# Point mutations in a nanobody designed against Imperialibacter arsenate reductase

Target sequence: MIEGGSSEMIFVYNSKRDLDKQALAYISVFSDKIVKLDVQSSVLERSFLVDLSSRLGVGYQDLVDHECEQLKSQEYYLHLSTPKQYIDLIVKHPDYLKTPVLIYGDKAHFISKETDLLQLSFL

Starting nanobody (VHH) sequence: QLQLVESGGGLVQAGGSLRLSCTASGSTSDMGWFRQGPGKEREFVAYINRSGTDIYYADSVKGRFTISRDNAKNTLYLQMNSLKSEDTAVYYCAARSATVPNSRGVWGKGTRVTVSS

This is the structural model for those sequences.
């Protein structure tokens, strides 16, 4: 369960991706109230992913990084179709989660470049 | 309020070097260098945490630029070597206060670097 009762932000990122590390550096300079969650060293529970989908306003298919070459090389990729399959995939392979994601209050946003953070009113 | 003043910018030929400085009016926590080239959005260049143990660079400058800090002087540095025309930009220092809780990061005024061919 993501706790949203404070002004803290949760930044979900993949430490193997340059965009994610650049965005992390950006946000670290500007705020000390950010909880940082590296998918490379984290266990992502089903309840977290369900909550994240709700905060993003997207379906579970849209939580998956469809540009990930390792994922696209898997035979089963073409057969993913159910919500359970998408959630199970990310639980098993947290690095297939689309990142970075900024969680703030009851909302979440995908970050397409590190400078997107300059446009957010809370930074 | 924390204030940041950059210096050291100027005109330099490609392949040359410059060292930028950023002096803060007080103790700083995490600090970074950013830049904005002509017609571009501001972009990340380099990051350093308070102790200097955690340093990160944008791929475009890795191996050519070195970030460092001297906390006794409240000063951040950027050593820029092997400069290229695409490094032409206004370079900005950014930092958070080490002494004011929940402070937001602030920007310096910027210093212009022009790399001629």
């Amino acid at each position: 369960m993501i706790e949203g009762g404070s002004s803290e932000m949760i930044f979900v990122y993949n430490s193997k991706r340059d965009l994610d590390k650049q965005a992390l550096a950006y946000i670290s300079v500007f705020s000390d109230k950010i909880v940082k969650l590296d998918v490379q060293s984290s266990v992502l529970e089903r309840s977290f992913l369900v909550d994240l989908s709700s905060r993003l306003g997207v379906g579970y298919q849209d939580l998956v990084d469809h540009e990930c070459e390792q994922l696209k090389s898997q035979e089963y990729y073409l057969h993913l179709s159910t919500p359970k399959q998408y959630i199970d995939l990310i639980v098993k392979h947290p690095d297939y989660l689309k990142t970075p994601v900024l969680i703030y209050g009851d909302k979440a946003h995908f970050i397409s470049k590190e400078t997107d953070l300059l446009q957010l009113s809370f930074l | 309020q924390l204030q940041l003043v950059e210096s050291g910018g100027g005109l330099v030929q490609a392949g040359g070097s410059l060292r930028l400085s950023c002096t803060a009016s007080g103790s700083t926590s995490d600090m970074g260098w950013f830049r904005q080239g002509p017609g571009k959005e501001r972009e990340f260049v380099a990051y350093i945490n308070r102790s200097g143990t955690d340093i990160y660079y944008a791929d475009s400058v890795k191996g050519r630029f070195t970030i460092s800090r001297d906390n006794a002087k409240n000063t951040l540095y950027l050593q820029m070597n092997s400069l290229k025309s695409e490094d032409t930009a206004v370079y900005y220092c950014a930092a958070r206060s080490a002494t004011v809780p929940n402070s937001r990061g602030v920007w310096g005024k910027g210093t212009r670097v022009t790399v001629s061919s």

Residues are numbered sequentially along each chain, not by an antibody scheme. The site centres on a helical stretch of the target that presents Asp18, Lys21 and Gln22 at one end and a largely hydrophobic face of Ala25, Tyr26, Val29 and Phe30 at the other. The following loop and the target's C-terminal region border it.

In the starting design, binder Phe34, Phe44, Tyr47, Tyr56, Ala94 and Trp107 lie against this helix. Binder Arg96 forms a salt bridge with target Asp32, and binder Glu41 forms one with target Lys113.

All structures and effects on binding described here come from computation, not experiment. Each step introduces one mutation into the parent, meaning the best design so far.

## Step 1: A95M

Predicted binding strength for the A95M variant is far lower than for the parent. Binder Ala95 only grazes target Val29, and with methionine the nanobody cannot be placed reliably on the target. The longer side chain may not fit, but no dependable contacts are available to confirm this. Ala95 is kept.

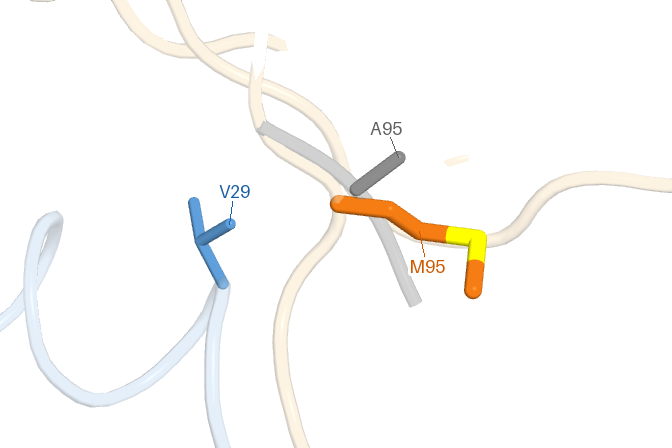
A95M near target Val29, with the variant laid onto the parent's pose, the old side chain in gray, the new one in orange and the target in blue. Dashes in these pictures mark polar contacts in a single prediction; some don't hold up in repeat predictions, and the text doesn't count them.

## Step 2: R104K

R104K yields a binder predicted to be about equivalent to the parent. Binder Arg104 rests against target Leu123 and hydrogen-bonds to its backbone. Lysine keeps the packing and the positive charge but loses the hydrogen bond, which suggests that this bond contributes little. The parent is unchanged.

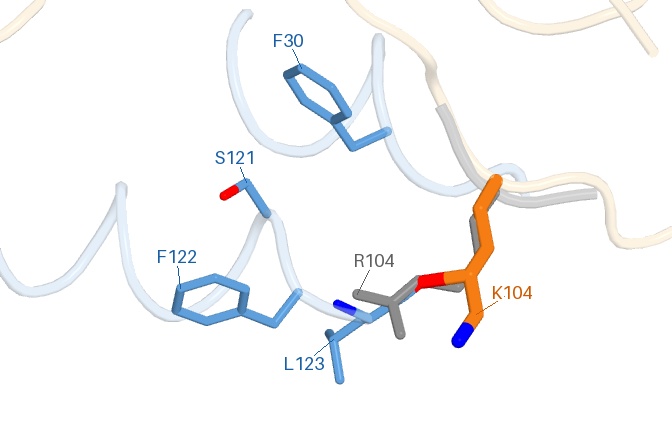
R104K with target Phe30, Ser121, Phe122 and Leu123.

## Step 3: D30N

Placed in the parent, D30N shifts modelled binding favorably. Binder Asp30 makes only marginal contact with target Ser28 and Val29, whereas asparagine packs against both and hydrogen-bonds to the Ser28 backbone. A likely reason is that an amide can donate a hydrogen bond to a backbone carbonyl, which a carboxylate cannot.

Nearby, binder Phe34 gains contact with target Val29. Binder Arg96 leaves that valine and exchanges its hydrogen bonds to the backbone of target Ser28 and Val29 for one to the backbone of target Phe30. The D30N variant becomes the parent.

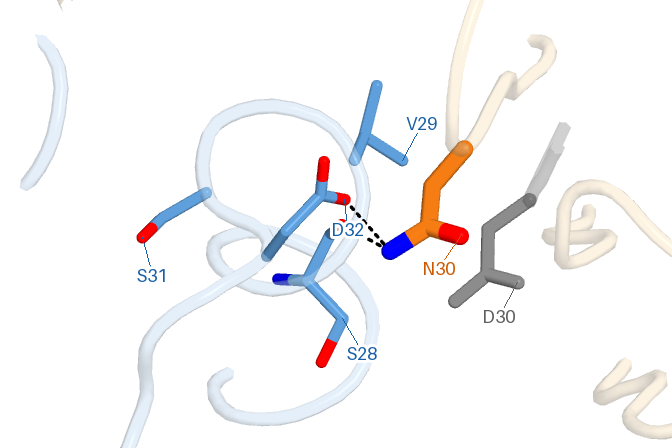
D30N with target Ser28, Val29, Ser31 and Asp32.

## Step 4: R104L

The R104L variant is predicted to bind less strongly than the parent. In this parent, binder Arg104 only brushes target Leu123, and leucine makes similarly faint contact with target Phe122 and Leu123, while binder Arg96 gains contact with target Ser31. These changes do not explain the loss. Since lysine is tolerated, the position may prefer a polar or positively charged side chain. Arg104 stays.

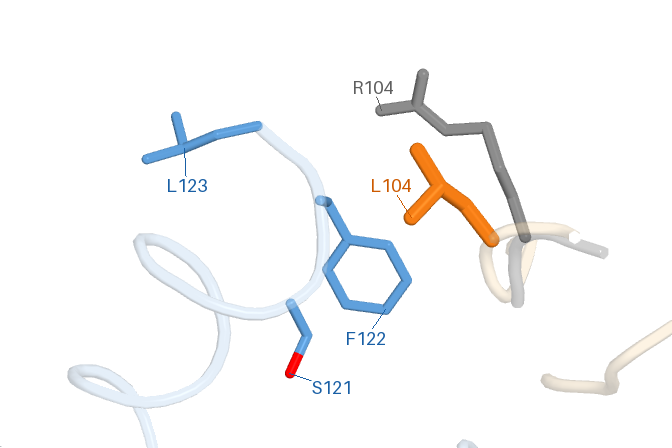
R104L with target Ser121, Phe122 and Leu123.

## Step 5: Y56G

Y56G is expected to yield a looser binder. Binder Tyr56 lies across target Lys21, Gln22 and Ala25, and glycine makes no lasting contact with the target. Removing the ring probably uncovers this end of the helix, and the mutation is not carried forward.

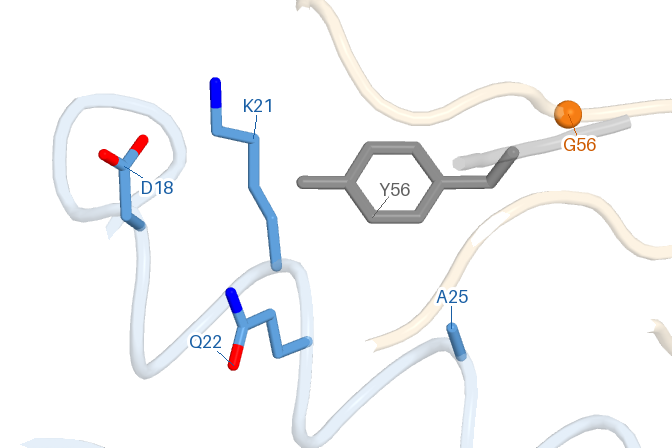
Y56G with target Asp18, Lys21, Gln22 and Ala25.

## Step 6: A94W

A94W causes a large unfavorable shift in predicted binding. Binder Ala94 sits against target Phe30, and the tryptophan variant gives no trustworthy model of the complex. Binder Phe34 and Trp107 already contact the same phenylalanine, so there is plausibly no room for another large ring. Ala94 is retained.

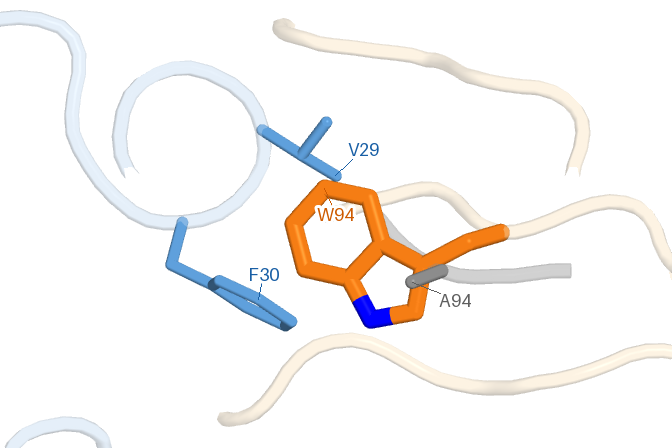
A94W with target Val29 and Phe30.

## Step 7: S29G

Computed binding strength for the S29G variant is higher than for the parent. Binder Ser29 is in slight contact with target Asp32, and glycine has no persistent target contact, so the contacts do not account for the gain. Glycine may let the loop adopt a more suitable backbone shape next to binder Asn30. The new parent carries both S29G and D30N.

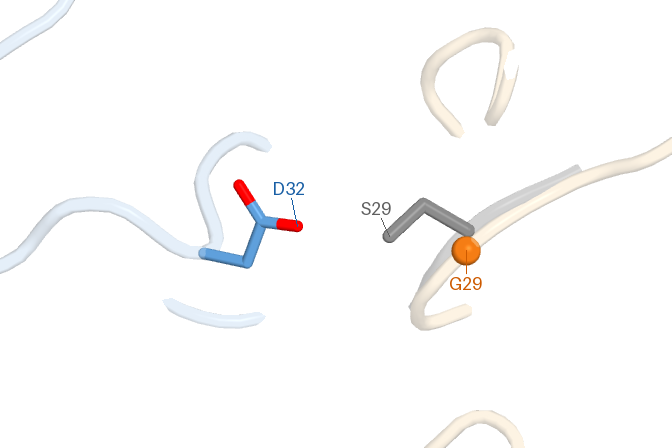
S29G with target Asp32.

## Step 8: Y56S

Applied to this parent, Y56S yields a binder modelled as looser. Serine preserves a hydroxyl group but none of the tyrosine's packing against target Lys21, Gln22 and Ala25. The backbone hydrogen bond from binder Phe44 to target Glu114 also disappears. Like glycine, serine appears too small to reach the helix, and Tyr56 is kept.

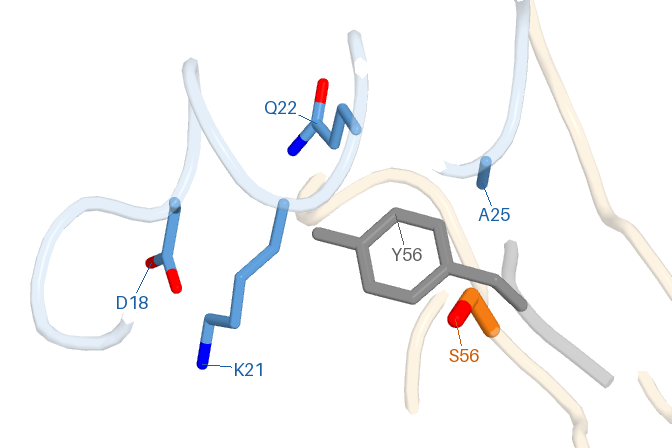
Y56S with target Asp18, Lys21, Gln22 and Ala25.

## Step 9: N30D

N30D, which restores the starting residue, shifts predicted binding sharply for the worse. The hydrogen bond to the target Ser28 backbone is lost, and contact with target Ser28 and Val29 becomes marginal. Binder Phe34 separates from target Val29, and binder Tyr56 from target Lys21 and Ala25.

Binder Arg96 regains packing against target Val29 and Asp32 and a hydrogen bond to the Val29 backbone, but this evidently does not compensate. The amide is thus preferred with either serine or glycine at binder position 29, and Asn30 stays.

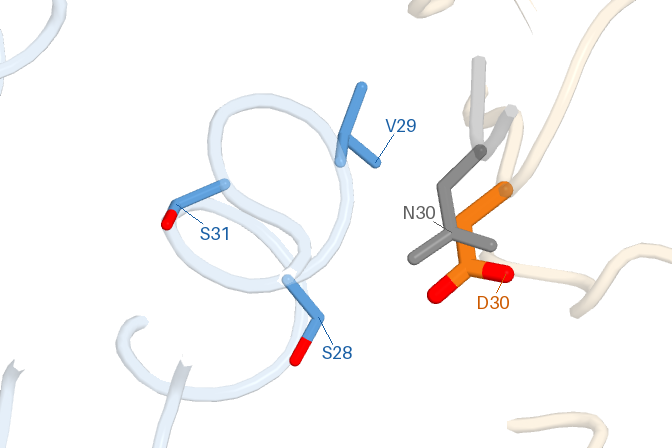
N30D with target Ser28, Val29 and Ser31.

## Step 10: R96K

Predicted binding strength for the R96K variant is roughly level with the parent. Binder Arg96 contacts target Phe30 and hydrogen-bonds to its backbone, while lysine retains only the packing. The hydrogen bond therefore seems dispensable. The parent keeps Arg96.

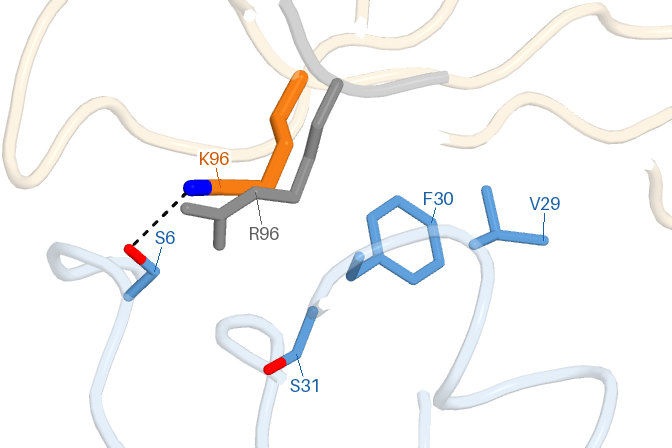
R96K with target Ser6, Val29, Phe30 and Ser31.

## Step 11: G105P

G105P is predicted to yield a much looser binder. Binder Gly105 only skims target Phe30, whereas proline packs against it, so the contacts offer no explanation. Proline restricts backbone angles and lacks an amide hydrogen, either of which could distort the loop leading to binder Trp107. The mutation is dropped.

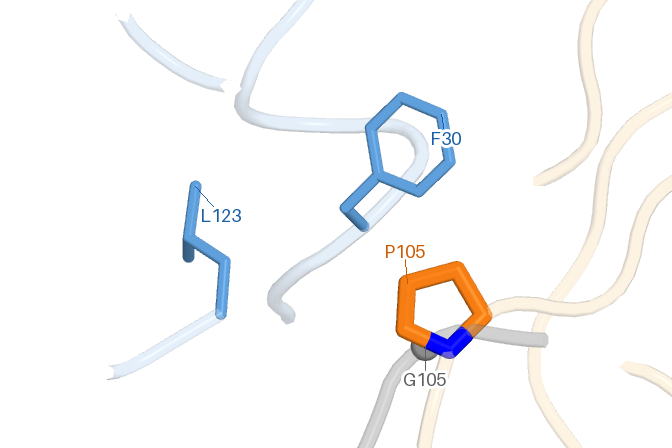
G105P with target Phe30 and Leu123.

## Step 12: Y56L

In the parent, Y56L produces a strongly unfavorable shift in modelled binding. Leucine still meets target Lys21 and Gln22 but loses the tyrosine's contact with target Ala25, and binder Phe44 loses its backbone hydrogen bond to target Glu114.

Together with the glycine and serine variants, this suggests that the position needs the reach and flat shape of the ring, which a branched hydrophobic side chain does not supply. The contacts do not show why leucine fares worse than serine. Tyr56 remains.

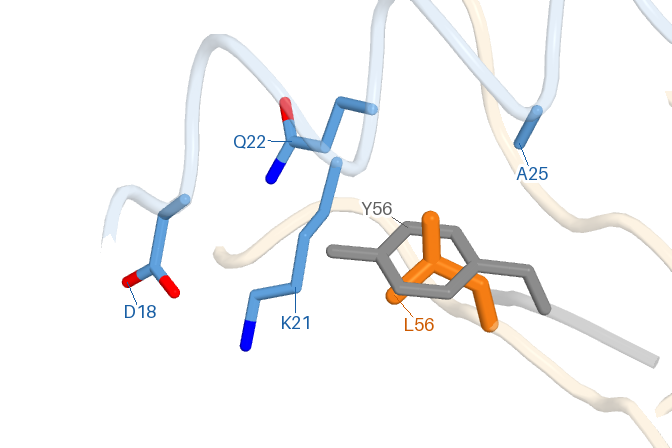
Y56L with target Asp18, Lys21, Gln22 and Ala25.

## Step 13: G29D

Expected binding strength for the G29D variant is far below that of the parent. Binder Gly29 has no stable contact with the target, whereas aspartate brings a negative charge close to target Asp32. Repulsion between the carboxylates is a likely cause, perhaps compounded by the loss of glycine's backbone freedom. Gly29 is retained.

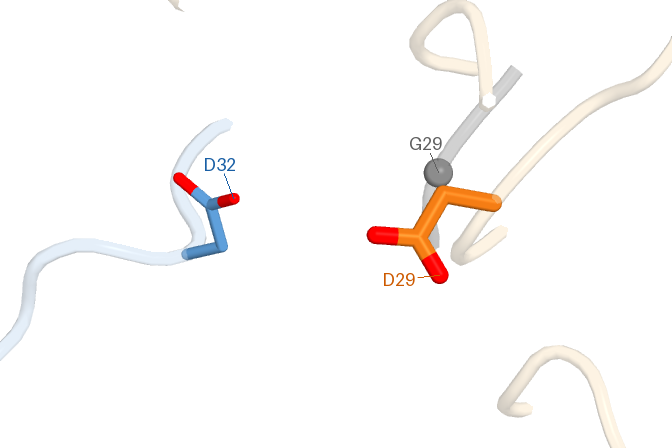
G29D with target Asp32.

## Step 14: R96Y

R96Y yields a binder predicted to be tighter than the parent. Binder Arg96 engages only target Phe30, through packing and a hydrogen bond to its backbone. Tyrosine gives up that bond but lies against target Val29, Phe30, Ser31 and Asp32.

The broad ring probably covers the junction of helix and loop better than a flexible charged chain does. This agrees with R96K, in which the hydrogen bond is lost at no apparent cost. R96Y joins S29G and D30N in the parent.

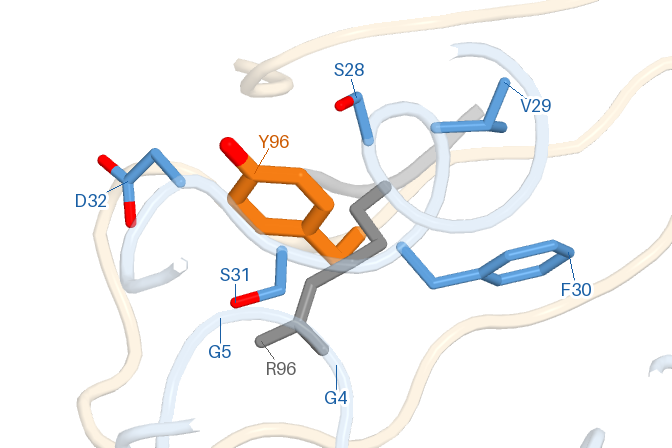
R96Y with target Gly4, Gly5 and Ser28 through Asp32.

## Step 15: G32W

Introducing G32W shifts computed binding very unfavorably. Binder Gly32 just reaches target Val29, and with tryptophan no reliable binding arrangement emerges. A bulky side chain here may occupy space that the target helix needs, although this remains an inference. Gly32 is kept.

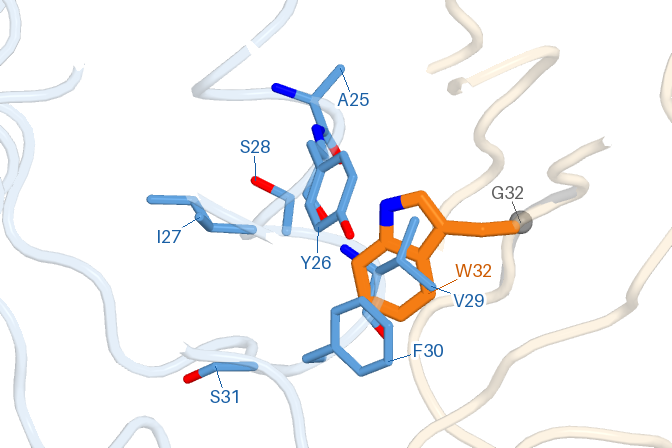
G32W laid onto the parent's pose, with target Ala25 through Ser31.

## Step 16: G32M

The G32M variant is predicted to bind far less strongly than the parent. Methionine replaces the glycine beside target Val29, and the model of the complex is again too uncertain to assign contacts. Because methionine is slimmer and more flexible than tryptophan, the result suggests that there is very little spare room here. The parent is unchanged.

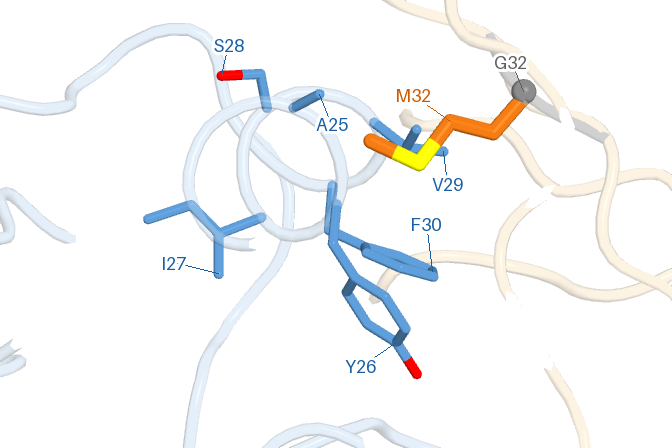
G32M laid onto the parent's pose, with target Ala25 through Phe30.

## Final design: S29G, D30N and R96Y

The best design carries S29G, D30N and R96Y. It is predicted to bind far better than the starting nanobody, and its interface is modelled with confidence.

Final sequence: QLQLVESGGGLVQAGGSLRLSCTASGSTGNMGWFRQGPGKEREFVAYINRSGTDIYYADSVKGRFTISRDNAKNTLYLQMNSLKSEDTAVYYCAAYSATVPNSRGVWGKGTRVTVSS

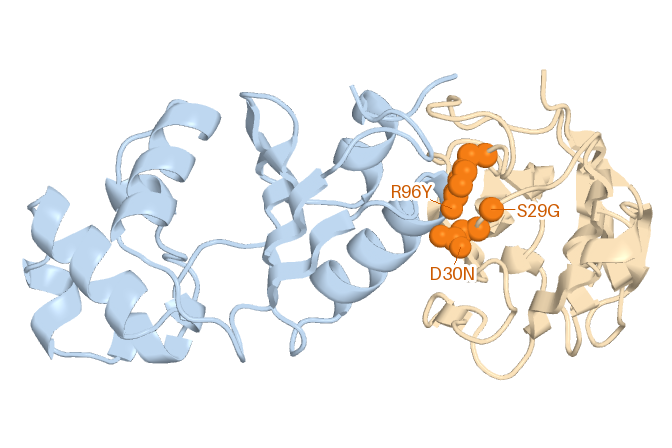
The final complex, with the target in pale blue, the binder in pale orange and the changes S29G, D30N and R96Y as orange spheres.

The predictions favor a binder that lines the target helix with aromatic side chains. Binder Phe34, Ala94, Tyr96 and Trp107 surround target Phe30, while binder Phe44, Tyr47 and Tyr56 cover the region around target Ala25. Tyrosine is the best residue tried at both binder positions 56 and 96. The roles of the other aromatic residues rest on modelled contacts alone.

Near the end of the helix, the predictions favor asparagine at binder position 30, where it hydrogen-bonds to the target Ser28 backbone, with glycine beside it at position 29. Aspartate is disfavored at both. The arginine hydrogen bonds at binder positions 96 and 104 appear to matter little, although position 104 does better with a basic residue than with leucine.

The predictions also favor keeping binder Gly32, Ala94 and Ala95 small, probably to leave room for target Val29 and Phe30, and avoiding proline at binder position 105.